Target, the transcriptional regulator Ner from phage Mu: MERFDRDWHKADIKAALEKAGTNYEKLAEEHGIAGSTLRNALRFKYPKCERIIAQKIGVEPEVIWPSRYSQKCA

Starting antibody Fv: VH: QVQLQQSGAELMKPGASVKISCKATGYTGTNLSLAWVKQRPGHGLEWIGEIAVQFGLTNYNEKFKGKATFTADTSSNTAYMQLSSLTSEDSAVYYCARVDDDLEIITYWGQGTTLTVSS VL: DIQMTQTTSSLSASLGDRVTISCRASQDLDDELNWYQQKPDGTVKLLIYYASNLHSGVPSRFSGSGSGTDYSLTISNLEQEDIATYFCQQSYASPITFGGGTKLEIK

The predicted pose of the binder on its target:
């Protein structure tokens, strides 16, 4: 079946943050972490930072990274 | 300048396990990310995965899940890759390499570690 | 997985030549394409990142070009030290993948 959802590309995530009036550095600063720490969510499963990014964009983390959450529908 | 020093060559028998180390020196940041890459003779380069040392975060190429396991010692900026259930197909040169935090590209490479698995 | 194809596996050229090594991706990389040099002793170095940016310390005779699915590494004024195997690598999507390599020899 065609329930395949693609993870957002990092360029699309960056653009979504910019449309929300922020960037990785500003968003990380709001949460007391380094920008590089927040960007770890781009290459690693990192639920804390995934939630920070997703909340700012206004979606759930599984919308941005469906591959990281695909095992939860049972 | 970051320098990566890998452990020496290994000769192993099938079915054994081996642990290869990669020590970073000259790194002063807070997010050391290291990739692991396999090169067999006649095969290109294969990305095994990466580790964020200070955070213990790992990302594995699906092909290597169950074969490779990454760990790290943050106090010494040393990453380790363990390869389990060795076969002749694991005979290769293994590289660790620095992943730049901002550019998210592999930049500086270690010298490589040769693993030979033979009966 | 994104497949990276270097059609030419081996290339012979003379000192002073200009050579071009091609790399094709199975999908658009949005310029997230890097070039690496592996010397015969196994030493690997980054040459070009994001399709066309020269990495620090790399001689200016190296250049990268291309976009989308088609990329090239050009070496002008070939020197003896350029004997190596050259790999393209995409960083657009996980898992990152490499081309099969192009071995450059001096005749």
């Amino acid at each position: 079946m065609e329930r395949f959802d693609r993870d957002w590309h990092k360029a699309d995530i960056k653009a979504a943050l910019e449309k929300a009036g922020t960037n990785y550095e500003k968003l990380a600063e709001e949460h007391g972490i380094a920008g590089s720490t927040l960007r770890n969510a781009l290459r690693f499963k990192y639920p804390k930072c995934e939630r920070i990014i997703a909340q700012k964009i206004g979606v759930e983390p599984e919308v941005i990274w469906p591959s990281r959450y695909s095992q939860k529908c049972a | 300048q970051v320098q990566l020093q890998q452990s020496g060559a290994e000769l192993m028998k099938p079915g054994a396990s081996v642990k290869i180390s990669c020590k970073a020196t000259g790194y002063t940041g807070t997010n050391l990310s290291l990739a692991w890459v396999k090169q067999r003779p006649g095969h290109g380069l294969e990305w095994i995965g990466e580790i964020a040392v200070q955070f213990g975060l790992t990302n594995y190429n699906e092909k290597f899940k169950g074969k490779a396991t990454f760990t790290a010692d943050t106090s010494s900026n040393t990453a380790y890759m363990q390869l389990s259930s060795l076969t002749s197909e694991d005979s290769a040169v293994y590289y660790c390499a620095r992943v730049d935090d901002d550019l998210e590209i592999i930049t500086y490479w270690g010298q490589g570690t040769t693993l030979t698995v033979s009966s | 997985d994104i497949q990276m194809t270097q059609t030419t596996s081996s290339l012979s050229a003379s000192l002073g030549d200009r050579v071009t090594i091609s790399c094709r991706a199975s999908q658009d990389l949005d310029d997230e394409l890097n070039w690496y040099q592996q010397k015969p002793d196994g030493t690997v170095k980054l040459l070009i990142y994001y399709a066309s940016n020269l990495h620090s310390g790399v001689p200016s005779r190296f250049s990268g070009s291309g976009s989308g699915t088609d990329y090239s590494l050009t070496i002008s004024n070939l020197e003896q030290e350029d004997i190596a195997t050259y790999f393209c690598q995409q960083s657009y999507a996980s898992p990152i993948t490499f081309g099969g390599g192009t071995k450059l020899e001096i005749k």

The site takes in Ner's helical residues K10, S36, T37, R39, N40, L42 and R43, along with loop residues R6 through H9 and F44 through Y46. That makes it a basic surface with several aromatic rings. Antibody residues are labelled HC (heavy chain) or LC (light chain) and numbered sequentially along each chain, and residues without a chain label belong to Ner. All the structures and binding outcomes here come from computation, not measurement. Each mutant is compared with the parent sequence, meaning the best design so far.

The first mutant is LC I96->L, in CDR-L3, where the isoleucine has no stable contact with Ner. With this substitution, the binder is expected to bind about as tightly as before. Leucine makes no contact either, and exchanging similar hydrophobic side chains here probably gives the target little to notice. The parent sequence stays.

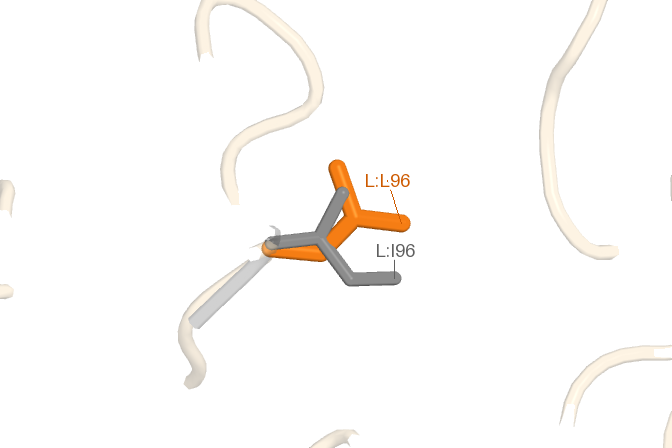
LC I96->L has no Ner residue near enough to draw; in the close-ups, the old side chain is gray, the new one orange and Ner's residues blue. These views use one predicted model apiece and draw its polar contacts as dashes; a bond that most other predictions lack is treated as absent in the text.

Next is LC D30->I, in CDR-L1, replacing an aspartate that also has no lasting hold on the target. Predicted binding is flat against the parent sequence, so the aspartate stays. Isoleucine finds no partner, which may be why even a switch from charged to hydrophobic matters so little.

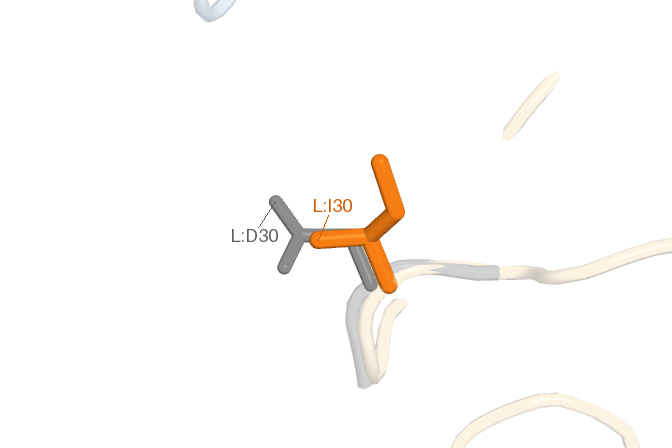
LC D30->I, with no Ner residue close enough to show.

Another mutant combines HC I51->T, F55->Y and N59->S in CDR-H2 with HC D102->G in CDR-H3. In the parent sequence, HC I51 grazes F44 and HC F55 rests against T37. HC N59 hydrogen-bonds to the R43 backbone while touching F44, and HC D102 forms a salt bridge with R39.

What this set does to predicted binding is weaken it, and it is dropped. The threonine still only grazes F44, while the tyrosine adds a hydrogen bond to T37 and contact with Y46. However, the shorter serine keeps only the F44 contact, and glycine gives up the salt bridge. Those losses may outweigh the tyrosine's gains, though no single substitution can be blamed.

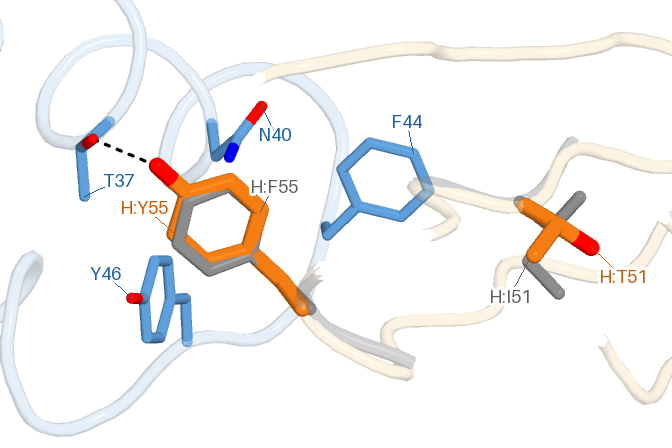
HC F55->Y and HC I51->T, shown with Ner's T37, N40, F44 and Y46.

LC E32->D shortens a CDR-L1 glutamate that hydrogen-bonds to H9 and forms a salt bridge with K10. Applied to the parent sequence, it is predicted to be roughly binding-neutral, and it is not kept. Aspartate preserves both interactions, so the shorter acid evidently reaches. Elsewhere, HC V99 comes into contact with R43 while HC D102 ends up near the like-charged E25, and these shifts may offset each other.

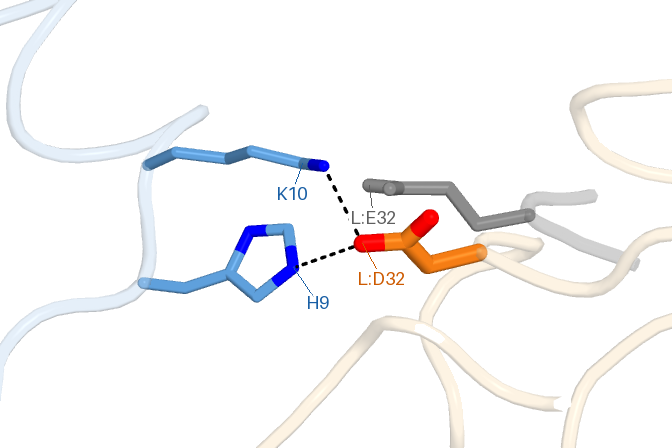
LC E32->D beside Ner's H9 and K10.

HC D102->E lengthens the acid that pairs with R39. Under this substitution, modelled affinity hardly moves, and the parent sequence stands. The glutamate only brushes R39 and the salt bridge is gone, which suggests that this particular pairing contributes little.

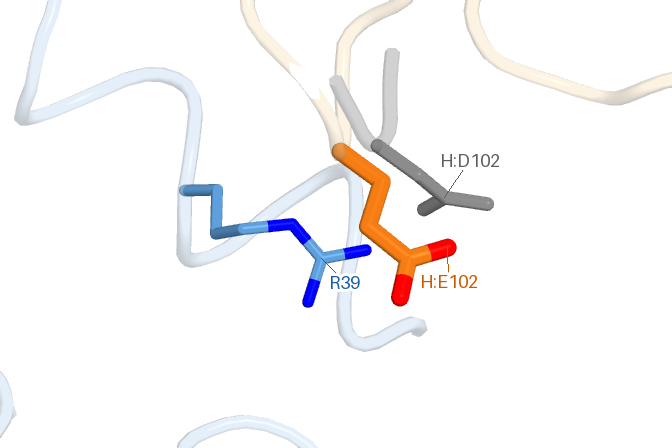
HC D102->E with Ner's R39.

HC E50->D shortens a CDR-H2 glutamate that lies against R43 and F44 and makes a salt bridge with R43. What it does, basically, is reduce predicted binding, and by a lot, so it is discarded. The mutant cannot be placed reliably on Ner, leaving no new contacts to read. Since the charge is unchanged, reach is the likely problem: the extra methylene may be needed to meet the arginine while staying against the ring.

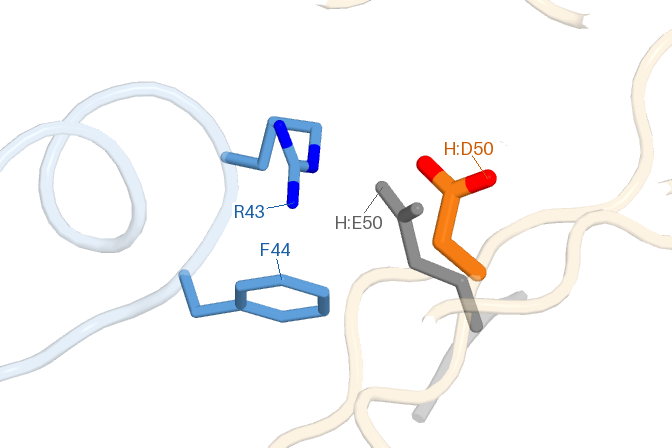
HC E50->D with Ner's R43 and F44.

The next mutant carries HC E104->Q and I105->V in CDR-H3, together with LC D30->I and LC S91->D, the latter in CDR-L3. HC E104 starts with a salt bridge to K10, LC S91 just skims that lysine, and neither HC I105 nor LC D30 has a stable contact. With these substitutions, the binder is expected to bind more tightly, and all four go into the new parent sequence.

HC Q104 gives up the salt bridge but nestles against K10, L42 and R43, with backbone hydrogen bonding to K10 and R43. LC D91 forms a salt bridge with R43, while the new valine and isoleucine stay out of contact. The surroundings adjust too. HC D101 takes over the R39 salt bridge from HC D102 and adds a backbone hydrogen bond, and HC V99 meets R43. Meanwhile HC S33 loses its hydrogen bond to R43, and HC E50 no longer lies against that arginine. A better fit around R43 is a plausible explanation, but the credit belongs to the set.

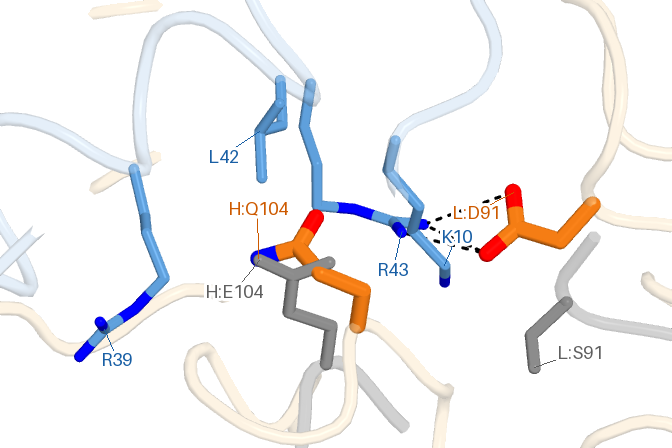
HC E104->Q and LC S91->D among Ner's K10, R39, L42 and R43.

Now take HC A52->L and F55->H, plus LC Y50->I and D91->N. HC A52 in CDR-H2 touches F44, HC F55 touches T37, LC Y50 in CDR-L2 has no stable contact, and LC D91 pairs with R43. Computed binding goes down against the parent sequence, so none is kept.

The leucine contacts N40 as well as F44, the histidine trades T37 for a hydrogen bond to Y46, and the isoleucine makes no contact. Uncharged LC N91 loses the R43 salt bridge and only skims K10. HC N31 and HC S33 rearrange or gain hydrogen bonds, but HC L57 leaves N40 and HC D101 loses its R39 salt bridge. Poorer charge pairing with the arginines is a reasonable suspect, although this mutant cannot isolate it.

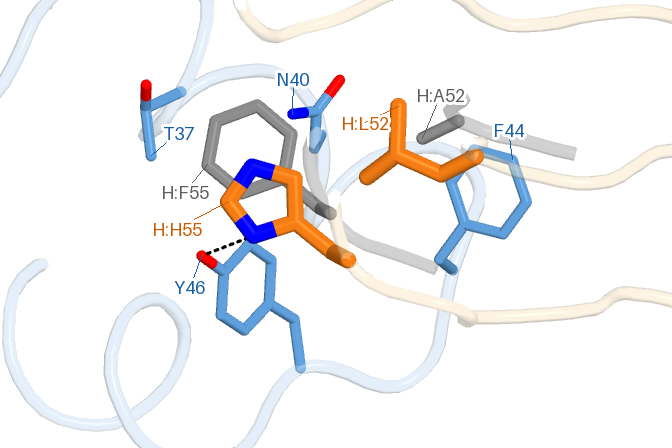
HC F55->H and HC A52->L with Ner's T37, N40, F44 and Y46.

Another combination is HC L57->P, D101->G and L103->A with LC Y50->D. HC L57 in CDR-H2 sits against N40, F44 and Y46, while HC D101 touches S36 and holds R39 by charge and through its backbone. HC L103 and LC Y50 have no stable contacts. What this does to predicted binding is weaken it sharply, and the parent sequence stays. No trustworthy bound arrangement emerges. Proline and glycine remove well-connected side chains and could also reshape their loops, so either or both might be responsible.

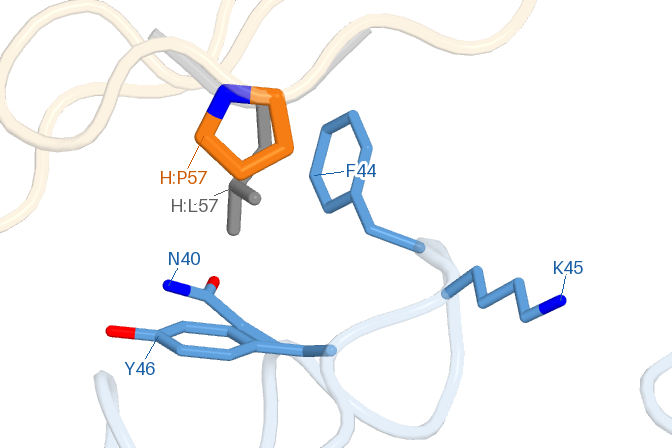
HC L57->P with Ner's N40, F44, K45 and Y46.

HC N59->F replaces the asparagine that hydrogen-bonds to the R43 backbone and touches F44. Applied to the parent sequence, it strongly disfavors binding in the prediction and is dropped. Where this mutant would sit on Ner is uncertain. Phenylalanine cannot make the side-chain hydrogen bond and may be too bulky. The earlier serine lost that bond too, which fits a preference for asparagine.

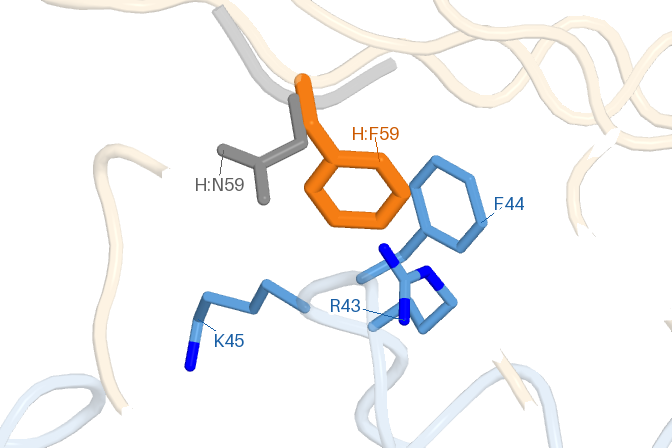
HC N59->F laid onto the parent sequence's pose, with Ner's R43, F44 and K45.

LC I30->S changes an isoleucine with no lasting target contact. Under it, predicted affinity stays about level, and the isoleucine remains. Serine only brushes H9. With acidic, hydrophobic and small polar residues behaving alike, this position looks permissive.

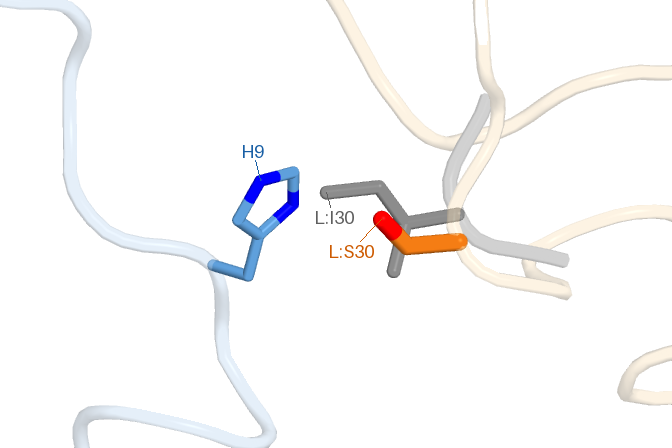
LC I30->S near Ner's H9.

LC E32->D comes up again on the current parent sequence, where the glutamate lies against H9, hydrogen-bonds to it and pairs with K10. What it does here is boost predicted binding, and it is carried forward. Aspartate keeps all those interactions, and LC D91 gains a backbone hydrogen bond to K10. The same substitution was neutral earlier, so its value seems to depend on its surroundings. Perhaps the shorter acid positions K10 better now that HC 104 and LC 91 have changed.

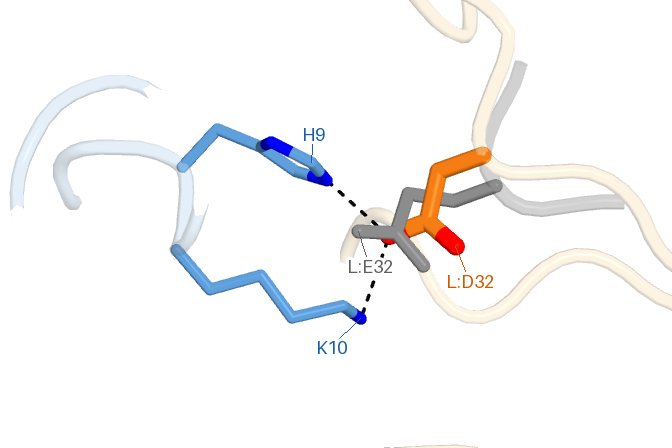
LC E32->D on the updated parent sequence, with Ner's H9 and K10.

LC A93->P alters a CDR-L3 alanine that makes no stable contact. With it, the binder is expected to bind more tightly, and this becomes the parent sequence. Proline does not engage Ner itself, but neighboring LC Y92 now lies against W8 and hydrogen-bonds to the D7 backbone. LC D28 gains a backbone hydrogen bond to R6, while LC D91 loses its bond to K10. Proline restricts backbone motion, so it probably helps by holding the loop in a shape that presents the tyrosine well.

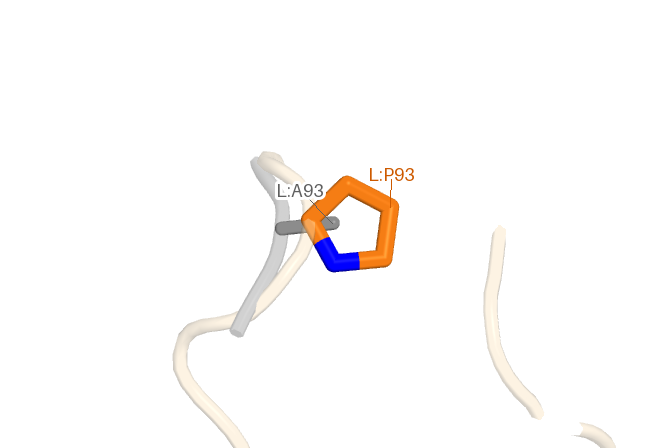
LC A93->P, with no Ner residue near enough to draw.

HC L57->W enlarges the leucine that sits against N40, F44 and Y46. Predicted binding drops steeply against the parent sequence, so leucine stays. Tryptophan touches the same residues, and the contacts alone do not explain the loss. One possibility is that its large, rigid ring fits the space poorly.

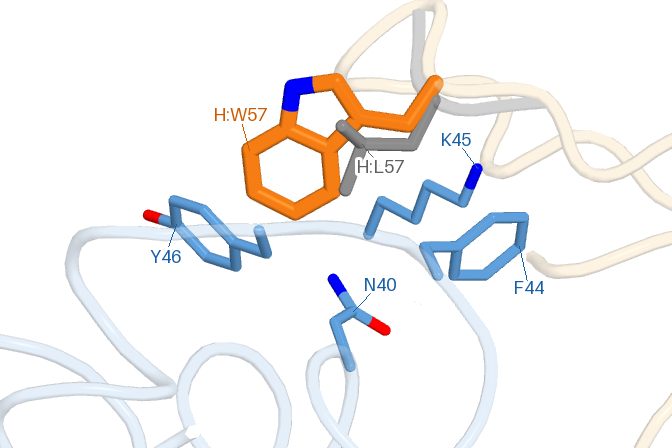
HC L57->W with Ner's N40, F44, K45 and Y46.

HC F55->H, this time alone, replaces the ring resting on T37. It leaves predicted binding about as it is, and phenylalanine stays. Histidine keeps the T37 contact and adds a hydrogen bond, whose benefit may be offset by the cost of taking a polar ring out of water. This also makes the histidine a less likely culprit in the earlier combination.

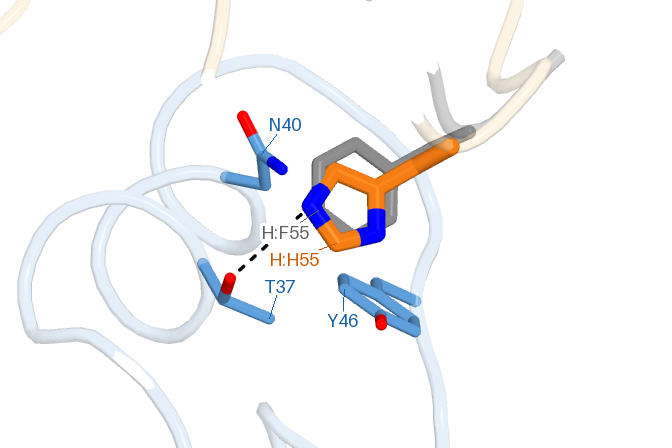
HC F55->H with Ner's T37, N40 and Y46.

The best design overall carries HC E104->Q and I105->V with LC D30->I, E32->D, S91->D and A93->P. It is predicted to bind far better than the start, and its interface is modelled with confidence.

Final sequence: VH: QVQLQQSGAELMKPGASVKISCKATGYTGTNLSLAWVKQRPGHGLEWIGEIAVQFGLTNYNEKFKGKATFTADTSSNTAYMQLSSLTSEDSAVYYCARVDDDLQVITYWGQGTTLTVSS VL: DIQMTQTTSSLSASLGDRVTISCRASQDLIDDLNWYQQKPDGTVKLLIYYASNLHSGVPSRFSGSGSGTDYSLTISNLEQEDIATYFCQQDYPSPITFGGGTKLEIK

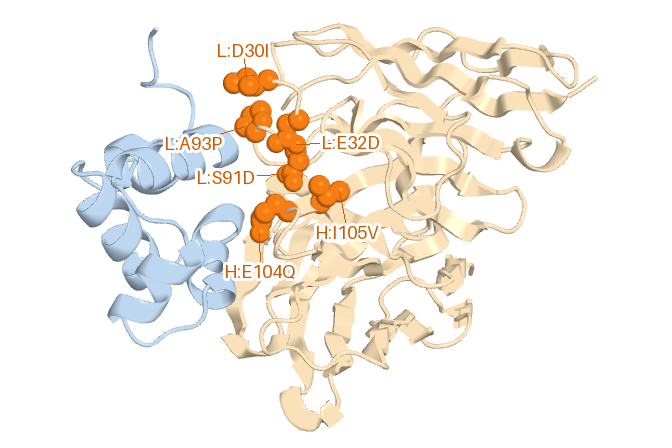
The final complex, with Ner in pale blue, the binder in pale orange and the side chains that differ from the start as orange spheres.

For this target, the predictions favor well-placed acids facing the basic residues: glutamate at HC 50 and aspartate at LC 91 for R43, aspartate at HC 101 for R39, and aspartate at LC 32 for K10 and H9. Neutral glutamine suits HC 104, among K10, L42 and R43, although the evidence for it, LC D91 and HC D101 comes from combined substitutions. Around F44, the predictions favor a medium-sized hydrophobic leucine at HC 57 and an asparagine at HC 59 that reaches the R43 backbone, with HC N31 hydrogen-bonding to S36 and N40 nearby. At the R6 to H9 loop, they favor LC Y92 backed by proline at LC 93.

LC 30, LC 96, HC 55 and HC 102 tolerate the single substitutions tried. The changes the predictions warn against most clearly are shortening HC E50 and putting large aromatics at HC 57 or HC 59.